# Substitutions in a minibinder against RepA

A tryptophan, the first of an adjacent pair near the C terminus, marks one edge of the binding site on replication protein RepA from Thermococci. The site also takes in a helical face rich in leucine and isoleucine, a patch of strands and an arginine-rich loop.

The target sequence is: MEEVPQIRRRRPAVEKKIAEITPEDVRVSLVGKVVKVDKIDYIFWLDDGTGVIAIECEENILPKIGQTVRVIGRVIRNEKVHIYGEVVQDFSNVNLDYLEEIQELEKKILPKLENALVWWLE

The starting design is a helical minibinder of 91 residues: SKEEERLTEILLTLLDMLATQLIMRYKDPIEDNPELGITAEGVKENLDYVESVARKELYKELGGTPYMRRVIDKELPKSFDFIFNEVAKAL

Computed backbone of the complex, before any changes:
């Protein structure tokens, strides 16, 4: 290991539609509706209007059918593409009419906050 | 007013979304690099700076009225207190 600190960083989550997920994606942020839940294996299926994808998660963050959620997680590419959900955020009370406007604001603002956070990145 | 209510809903959701991203951006390096010795004091100092940057950007995008500037001033510190408390768990 080198003497100069090597900061091991996970890739930041990229806001995506399910249909836009590519093999190069490592971590994504998705917003959609829960259409199916498997309480035995802790898997749910998210439908964002462009596709449906399986989200594997821990027991304590398993959502309910019909719930709108934001999922942040790692893209897993085994025999099929699925998500390891690191965060499942309840969006049931979010006015989805504003969602695109809010996402555009996040795109404008988040990079500036990330630049301010770079003190441990050098 | 209806516009003030709309902008407040947008702000609150935006703050939740930004907080989630910032928490991960702080926690990931701390958890992945335990040898760095990152301290709570260092995190707090940096988060105070990040909050000031956030206030500037939120004023620009959503703070066109005194009402919205007051809502930003009320809610932004709460959001950053939450961020710090979550990040501190990784320390």
């Amino acid at each position: 290991m080198e003497e100069v600190p090597q900061i091991r960083r996970r890739r930041p989550a990229v806001e995506k539609k399910i249909a836009e997920i590519t093999p190069e994606d490592v971590r994504v942020s998705l917003v959609g509706k829960v259409v199916k839940v498997d309480k035995i294996d802790y898997i749910f299926w998210l439908d964002d209007g462009t596709g449906v994808i399986a989200i594997e998660c821990e027991e304590n963050i398993l959502p309910k059918i019909g719930q709108t959620v934001r999922v942040i997680g790692r893209v897993i590419r085994n025999e099929k593409v699925h998500i390891y959900g690191e965060v499942v955020q309840d969006f049931s009370n979010v006015n989805l009419d504003y969602l695109e406007e809010i996402q555009e604001l996040e795109k404008k603002i988040l990079p500036k906050l990330e630049n301010a956070l770079v003190w441990w990145l050098e | 007013s209806k516009e003030e209510e709309r902008l407040t809903e947008i702000l609150l959701t935006l703050l939740d979304m930004l907080a989630t991203q910032l928490i991960m951006r702080y926690k990931d390096p701390i958890e992945d690099n335990p040898e760095l010795g990152i301290t709570a004091e260092g995190v707090k100092e940096n988060l105070d700076y990040v909050e000031s940057v956030a206030r500037k950007e939120l004023y620009k995008e959503l703070g066109g009225t005194p009402y919205m500037r007051r809502v930003i001033d009320k809610e932004l510190p709460k959001s950053f207190d939450f961020i710090f408390n979550e990040v501190a768990k990784a320390l």

All structures and effects on binding described here come from computed models of the complex, and none is measured.

## Step 1: E9→A and P34→N

The binder with E9→A and P34→N is predicted to match the starting design. Alanine 9, in the first helix, still rests against target Y98, suggesting that this contact needs no carboxylate. Loop position 34 goes from grazing target R8 to having no stable partner. Neither substitution is kept.

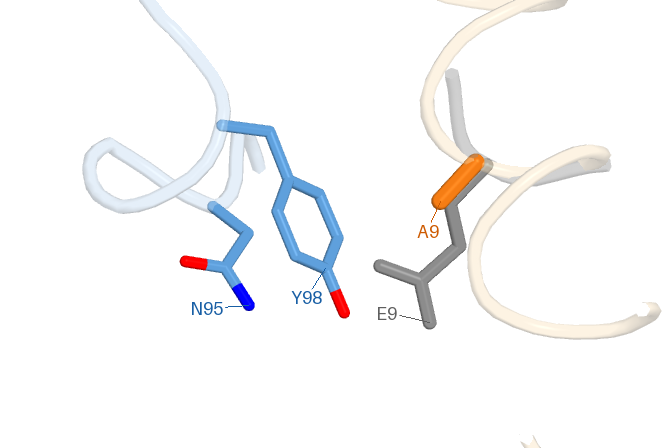
E9→A is shown with the old side chain in gray, the new one in orange, and target N95 and Y98 in blue. Here and below, any dashes link polar atoms that lie close in one sampled model; the description keeps to bonds found in a majority of the models.

## Step 2: I38→V and E61→L

The modelled interface after I38→V and E61→L is plausibly as stable as before. In the second helix, leucine 61 trades a salt bridge with target K108 for packing against K108 and I109, while the shorter valine in the loop nearly loses target W119. Gains and losses may cancel, and the starting design stays.

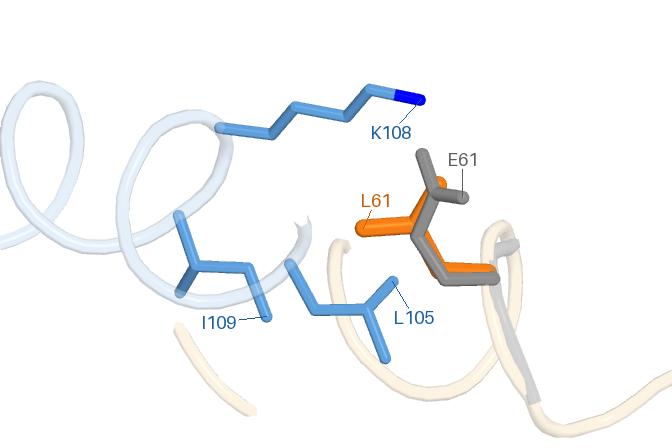
E61→L is shown beside target L105, K108 and I109.

## Step 3: K60→R and E61→N

If K60→R and E61→N are introduced, the prediction for binding is no change. Arginine leaves a positive charge near target K112, just as lysine does. Asparagine still touches target L105 and replaces the salt bridge to K108 with a hydrogen bond. The pair is set aside.

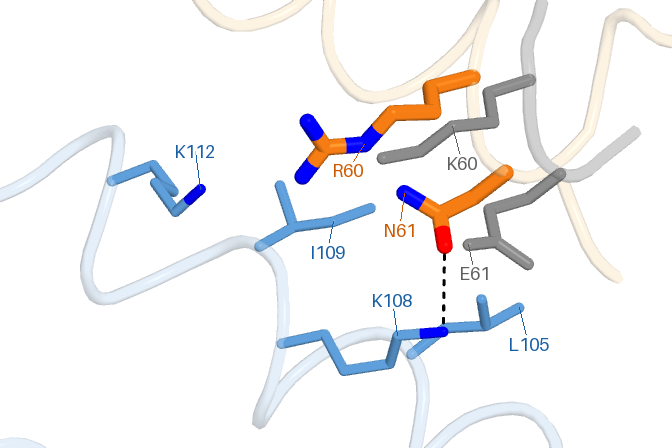
E61→N and K60→R are shown with target L105, K108, I109 and K112.

## Step 4: T13→L and E31→Q

The T13→L and E31→Q pair seems to hurt predicted binding. Leucine 13 keeps threonine's contacts with target V94 and I102 and also reaches F91. At the far end of the first helix, glutamine 31 gives up the salt bridge to target R10, and binder I38 also loses target W119. Crowding at position 13 or these losses could be responsible, and both substitutions are dropped.

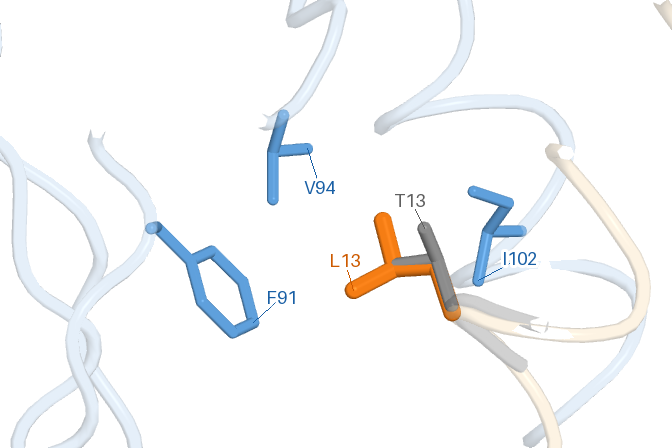
T13→L is shown among target F91, V94 and I102.

## Step 5: M17→D and T20→H

The binder with M17→D and T20→H is predicted to underperform the best design so far. Midway along the first helix, methionine 17 nestles among target R70, F91, I102 and E106. Aspartate forms a salt bridge with R70, but forfeits that packing and sits near the negative charges of target E15 and E106. Histidine 20 lies against target Q89 without threonine's hydrogen bond. A short, charged side chain in a partly nonpolar pocket is a likely cost, though the two effects are not separated. Neither is retained.

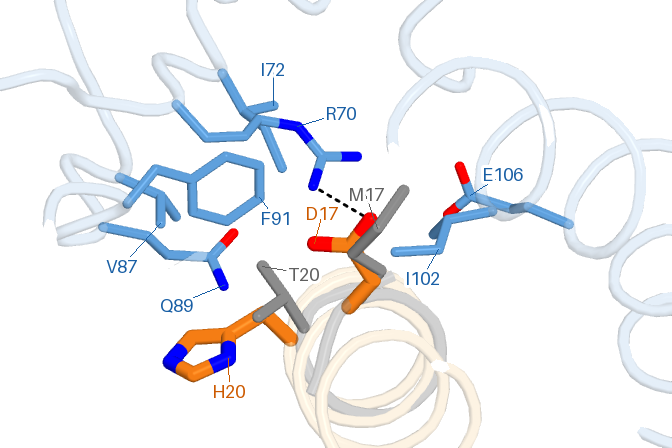
M17→D and T20→H are shown with target R70, Q89, F91, I102 and E106.

## Step 6: L7→K and N46→S

After L7→K and N46→S, the computed interface is plausibly no more or less stable. Binder position 7 has no lasting target contact in either form. Serine 46, in the second helix, loses asparagine's hydrogen bond to the backbone of target A116, and local packing shifts from target W119 to W120. The neighboring tryptophan may compensate, and the design stays as it is.

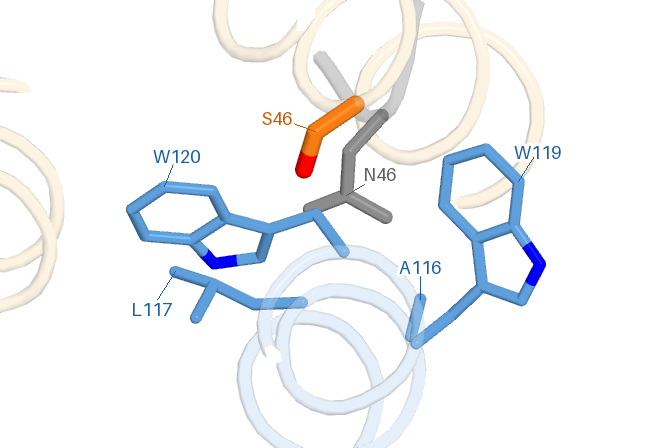
N46→S is shown near target A116, L117, W119 and W120.

## Step 7: V53→A and E57→Q

With V53→A and E57→Q in the second helix, the expected verdict is no change. Alanine gives up most of valine's contact with target K112 and L113. Glutamine still lies against target I109 and K112 but cannot form the salt bridge. The contacts do not explain why these losses are tolerated. The pair is not carried forward.

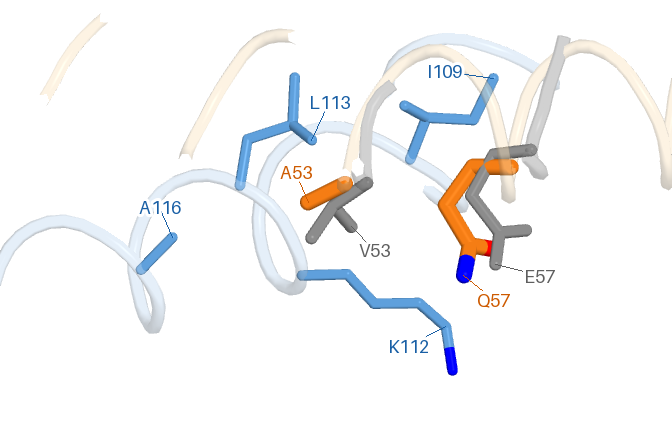
E57→Q and V53→A are shown with target I109, K112, L113 and A116.

## Step 8: L14→F and L62→F

The L14→F and L62→F substitutions seem to do nothing for predicted binding. Phenylalanine 14 adds target I109 to its contacts with I102, L105 and E106, and phenylalanine 62 settles against L105. However, binder M17 loses target E106 and binder L18 loses target L110, so the rings may merely redistribute the packing. Both leucines stay.

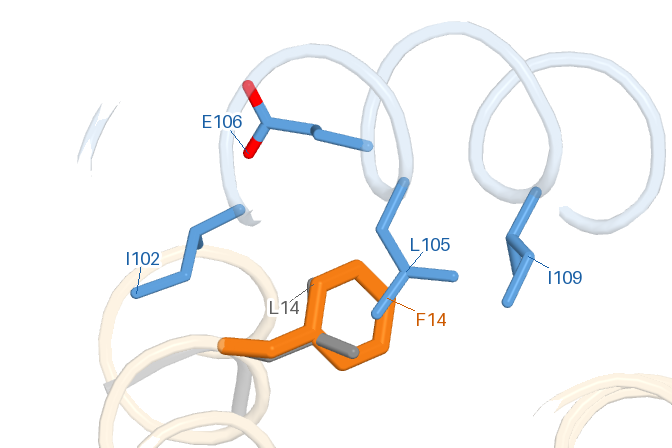
L14→F is shown against target I102, L105, E106 and I109.

## Step 9: Y26→F and E61→D

The binder with Y26→F and E61→D is computed to equal the best design so far. Phenylalanine 26 still meets target L117 and W119, suggesting that the tyrosine hydroxyl is dispensable. Aspartate 61, though shorter than glutamate, preserves the salt bridge with target K108. Neither is adopted.

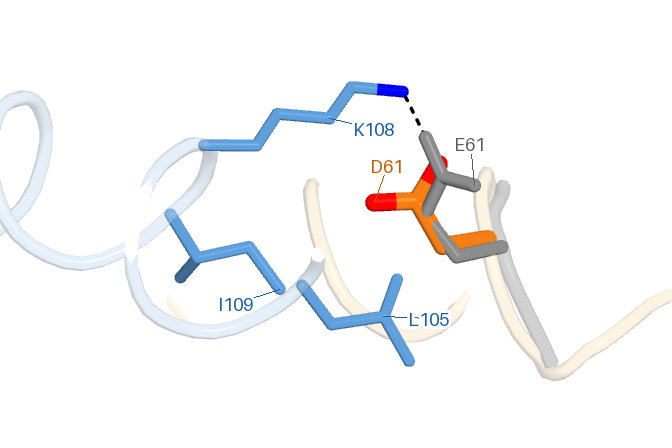
E61→D is shown beside target L105, K108 and I109.

## Step 10: E35→D and N46→I

The modelled interface after E35→D and N46→I plausibly keeps its stability. Aspartate 35, in the binder's loop, loses the salt bridge to target R8. Isoleucine 46, like serine before it, gives up the hydrogen bond to target A116 and contacts W120 instead of W119. Neither polar link appears essential, and the starting design remains in place.

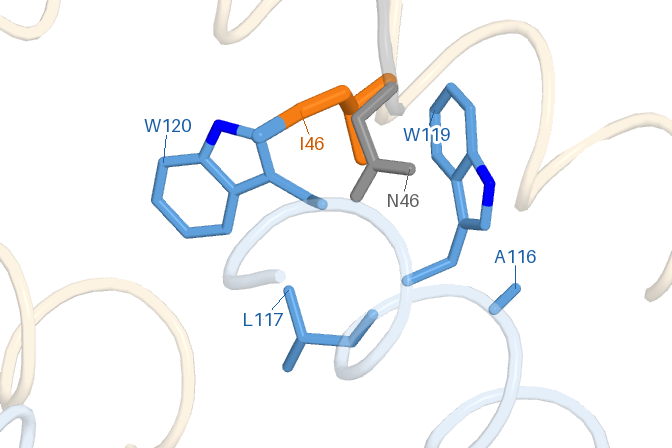
N46→I is shown near target A116, L117, W119 and W120.

## Step 11: T20→V and E31→K

If T20→V and E31→K are introduced, the predicted verdict is improvement. Valine has threonine's shape with a methyl in place of the hydroxyl, and it exchanges a hydrogen bond to target Q89 for packing against V87 and Q89 on the strands. Lysine 31 loses the salt bridge to target R10. Farther away, binder N46 gains a hydrogen bond to the backbone of target V118.

A better nonpolar fit at position 20 is a reasonable inference, although neither substitution is tested alone. Both are carried forward into the best design so far.

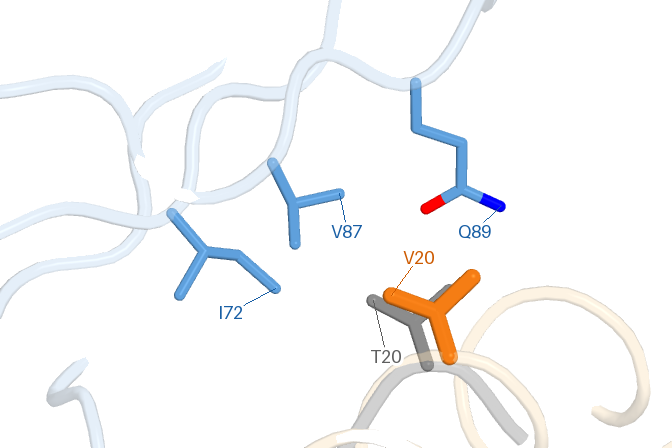
T20→V is shown against target I72, V87 and Q89.

## Step 12: Y49→F and F82→R

The Y49→F and F82→R pair seems to leave predicted binding unchanged. The ring at position 49, in the second helix, covers target A116 with or without its hydroxyl. Position 82, in the third helix, has no persistent contact with the target. The pair is set aside.

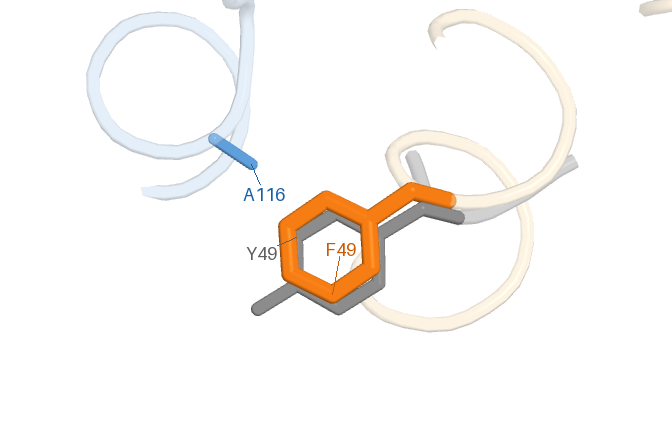
Y49→F is shown next to target A116.

## Step 13: M17→W and L62→F

The binder with M17→W and L62→F is predicted to fall far short of the best design so far. Tryptophan keeps methionine's packing partners and adds target L99 and Q103, while binder N46 loses its contacts with target L117 and V118. Position 62 touches target L105 as before.

Because L62→F is tolerated in step 8, suspicion falls on the tryptophan, whose rigid bulk may shift the binder and disturb distant contacts. Touching more residues need not mean fitting better. Both substitutions are discarded.

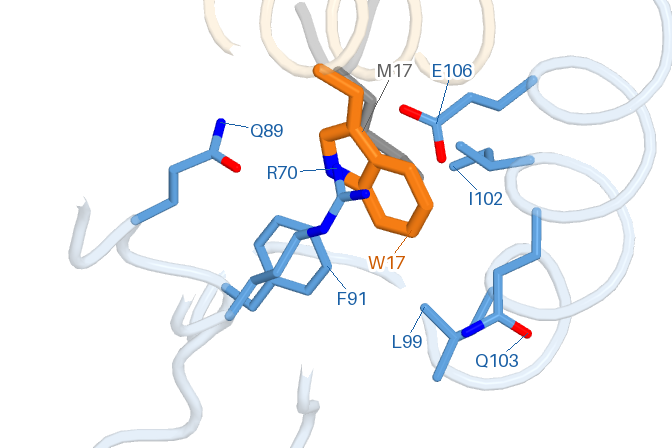
M17→W is shown among target R70, F91, L99, I102, Q103 and E106.

## Step 14: E9→A and A54→L

After E9→A and A54→L, the computed interface is plausibly as stable as before. Alanine 9 again retains target Y98, and leucine 54 finds only the partner that alanine already has, target L113. Elsewhere, a new hydrogen bond from binder Q21 to target E106 may offset lost packing on target P12 and K112. Neither substitution is kept.

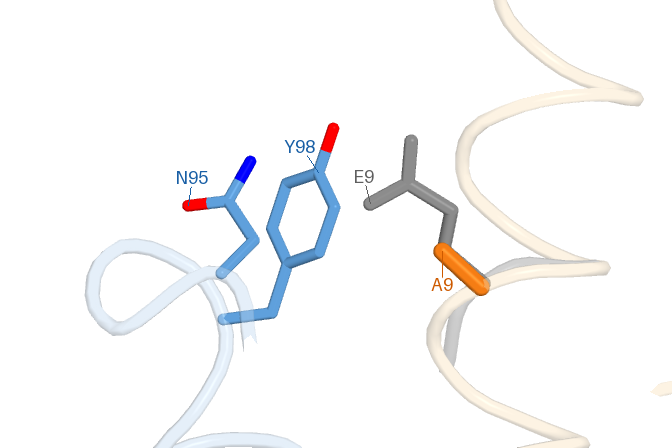
E9→A is shown near target N95 and Y98.

## Step 15: P29→I and Y49→F

The P29→I and Y49→F pair seems to help predicted binding. Late in the first helix, proline 29 touches target W119, whereas isoleucine lies against L117 and V118. Phenylalanine 49 now meets target W119 as well as A116, and binder R25 gains a hydrogen bond to the backbone of target R10.

Since Y49→F brings no gain in step 12, isoleucine probably drives this one, alone or together with the phenylalanine. It offers a branched nonpolar surface and restores the backbone NH that proline lacks, which may steady the helix. Both substitutions are carried forward.

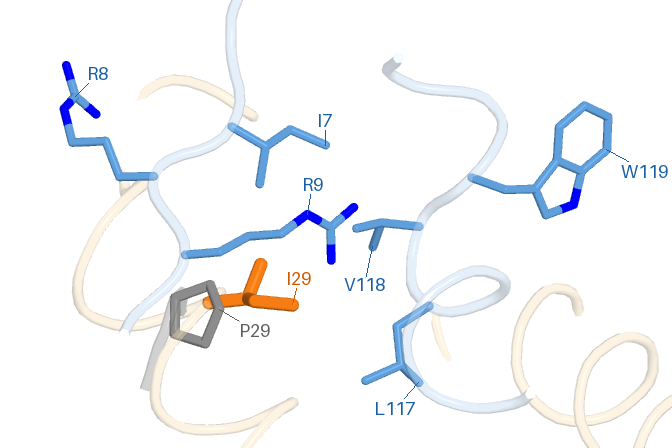
P29→I is shown with target I7, R8, R9, L117, V118 and W119.

## Step 16: V20→N and E35→Y

The modelled interface after V20→N and E35→Y is plausibly far less stable. Position 20 shifts from target Q89 to V87, bringing a polar amide against a nonpolar side chain. Tyrosine 35 loses the salt bridge to target R8, and the backbone hydrogen bonds from binder M17 to target R70 and from binder D32 to target R8 disappear.

The same salt bridge is lost without penalty in step 10, which points toward asparagine, although tyrosine's bulk may also matter. Both are dropped.

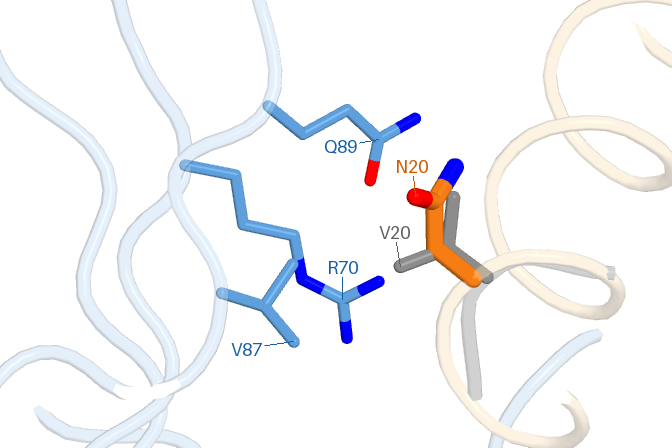
V20→N is shown beside target R70, V87 and Q89.

## The final design and what the target favors

The best design overall carries T20→V, P29→I, E31→K and Y49→F, and is predicted to bind far better than the starting design.

Its sequence is: SKEEERLTEILLTLLDMLAVQLIMRYKDIIKDNPELGITAEGVKENLDFVESVARKELYKELGGTPYMRRVIDKELPKSFDFIFNEVAKAL

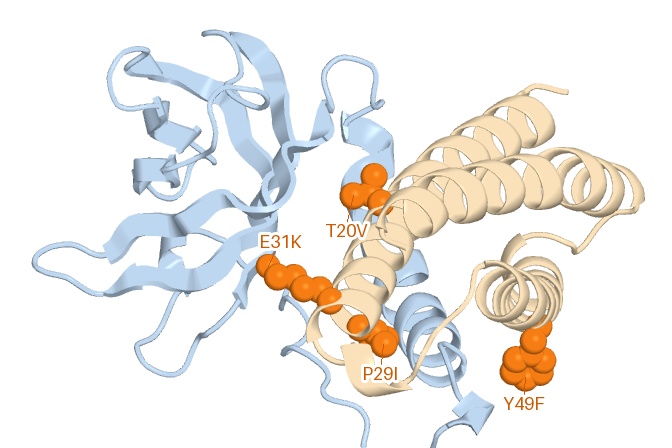
The whole final complex is shown with the target in pale blue, the binder in pale orange and the substituted side chains as orange spheres.

The predictions favor a largely nonpolar face built from two binder helices. On the first, I10, L14, L18 and L22 follow target Y98, I102, L105, L110 and L113, while M24 covers target I72 and V87. On the second, F49 and V50 meet the region around target A116. Binder R25 pairs with target E114, and the acidic D28 and D32 pair with target R10, although these pairings are not tested by substitution.

Because substitutions come in pairs, preferences at single positions remain inferences. The models favor flexible methionine at binder position 17, small nonpolar valine at 20, and branched isoleucine at 29 against target L117 and V118. They disfavor aspartate or tryptophan at 17, larger polar residues at 20, and possibly leucine at 13. Binder positions 9, 46, 57, 60 and 61 tolerate the replacements tried, so the predictions favor a close fit of size and polarity along the first helix over added bulk or adjusted charges at the rim.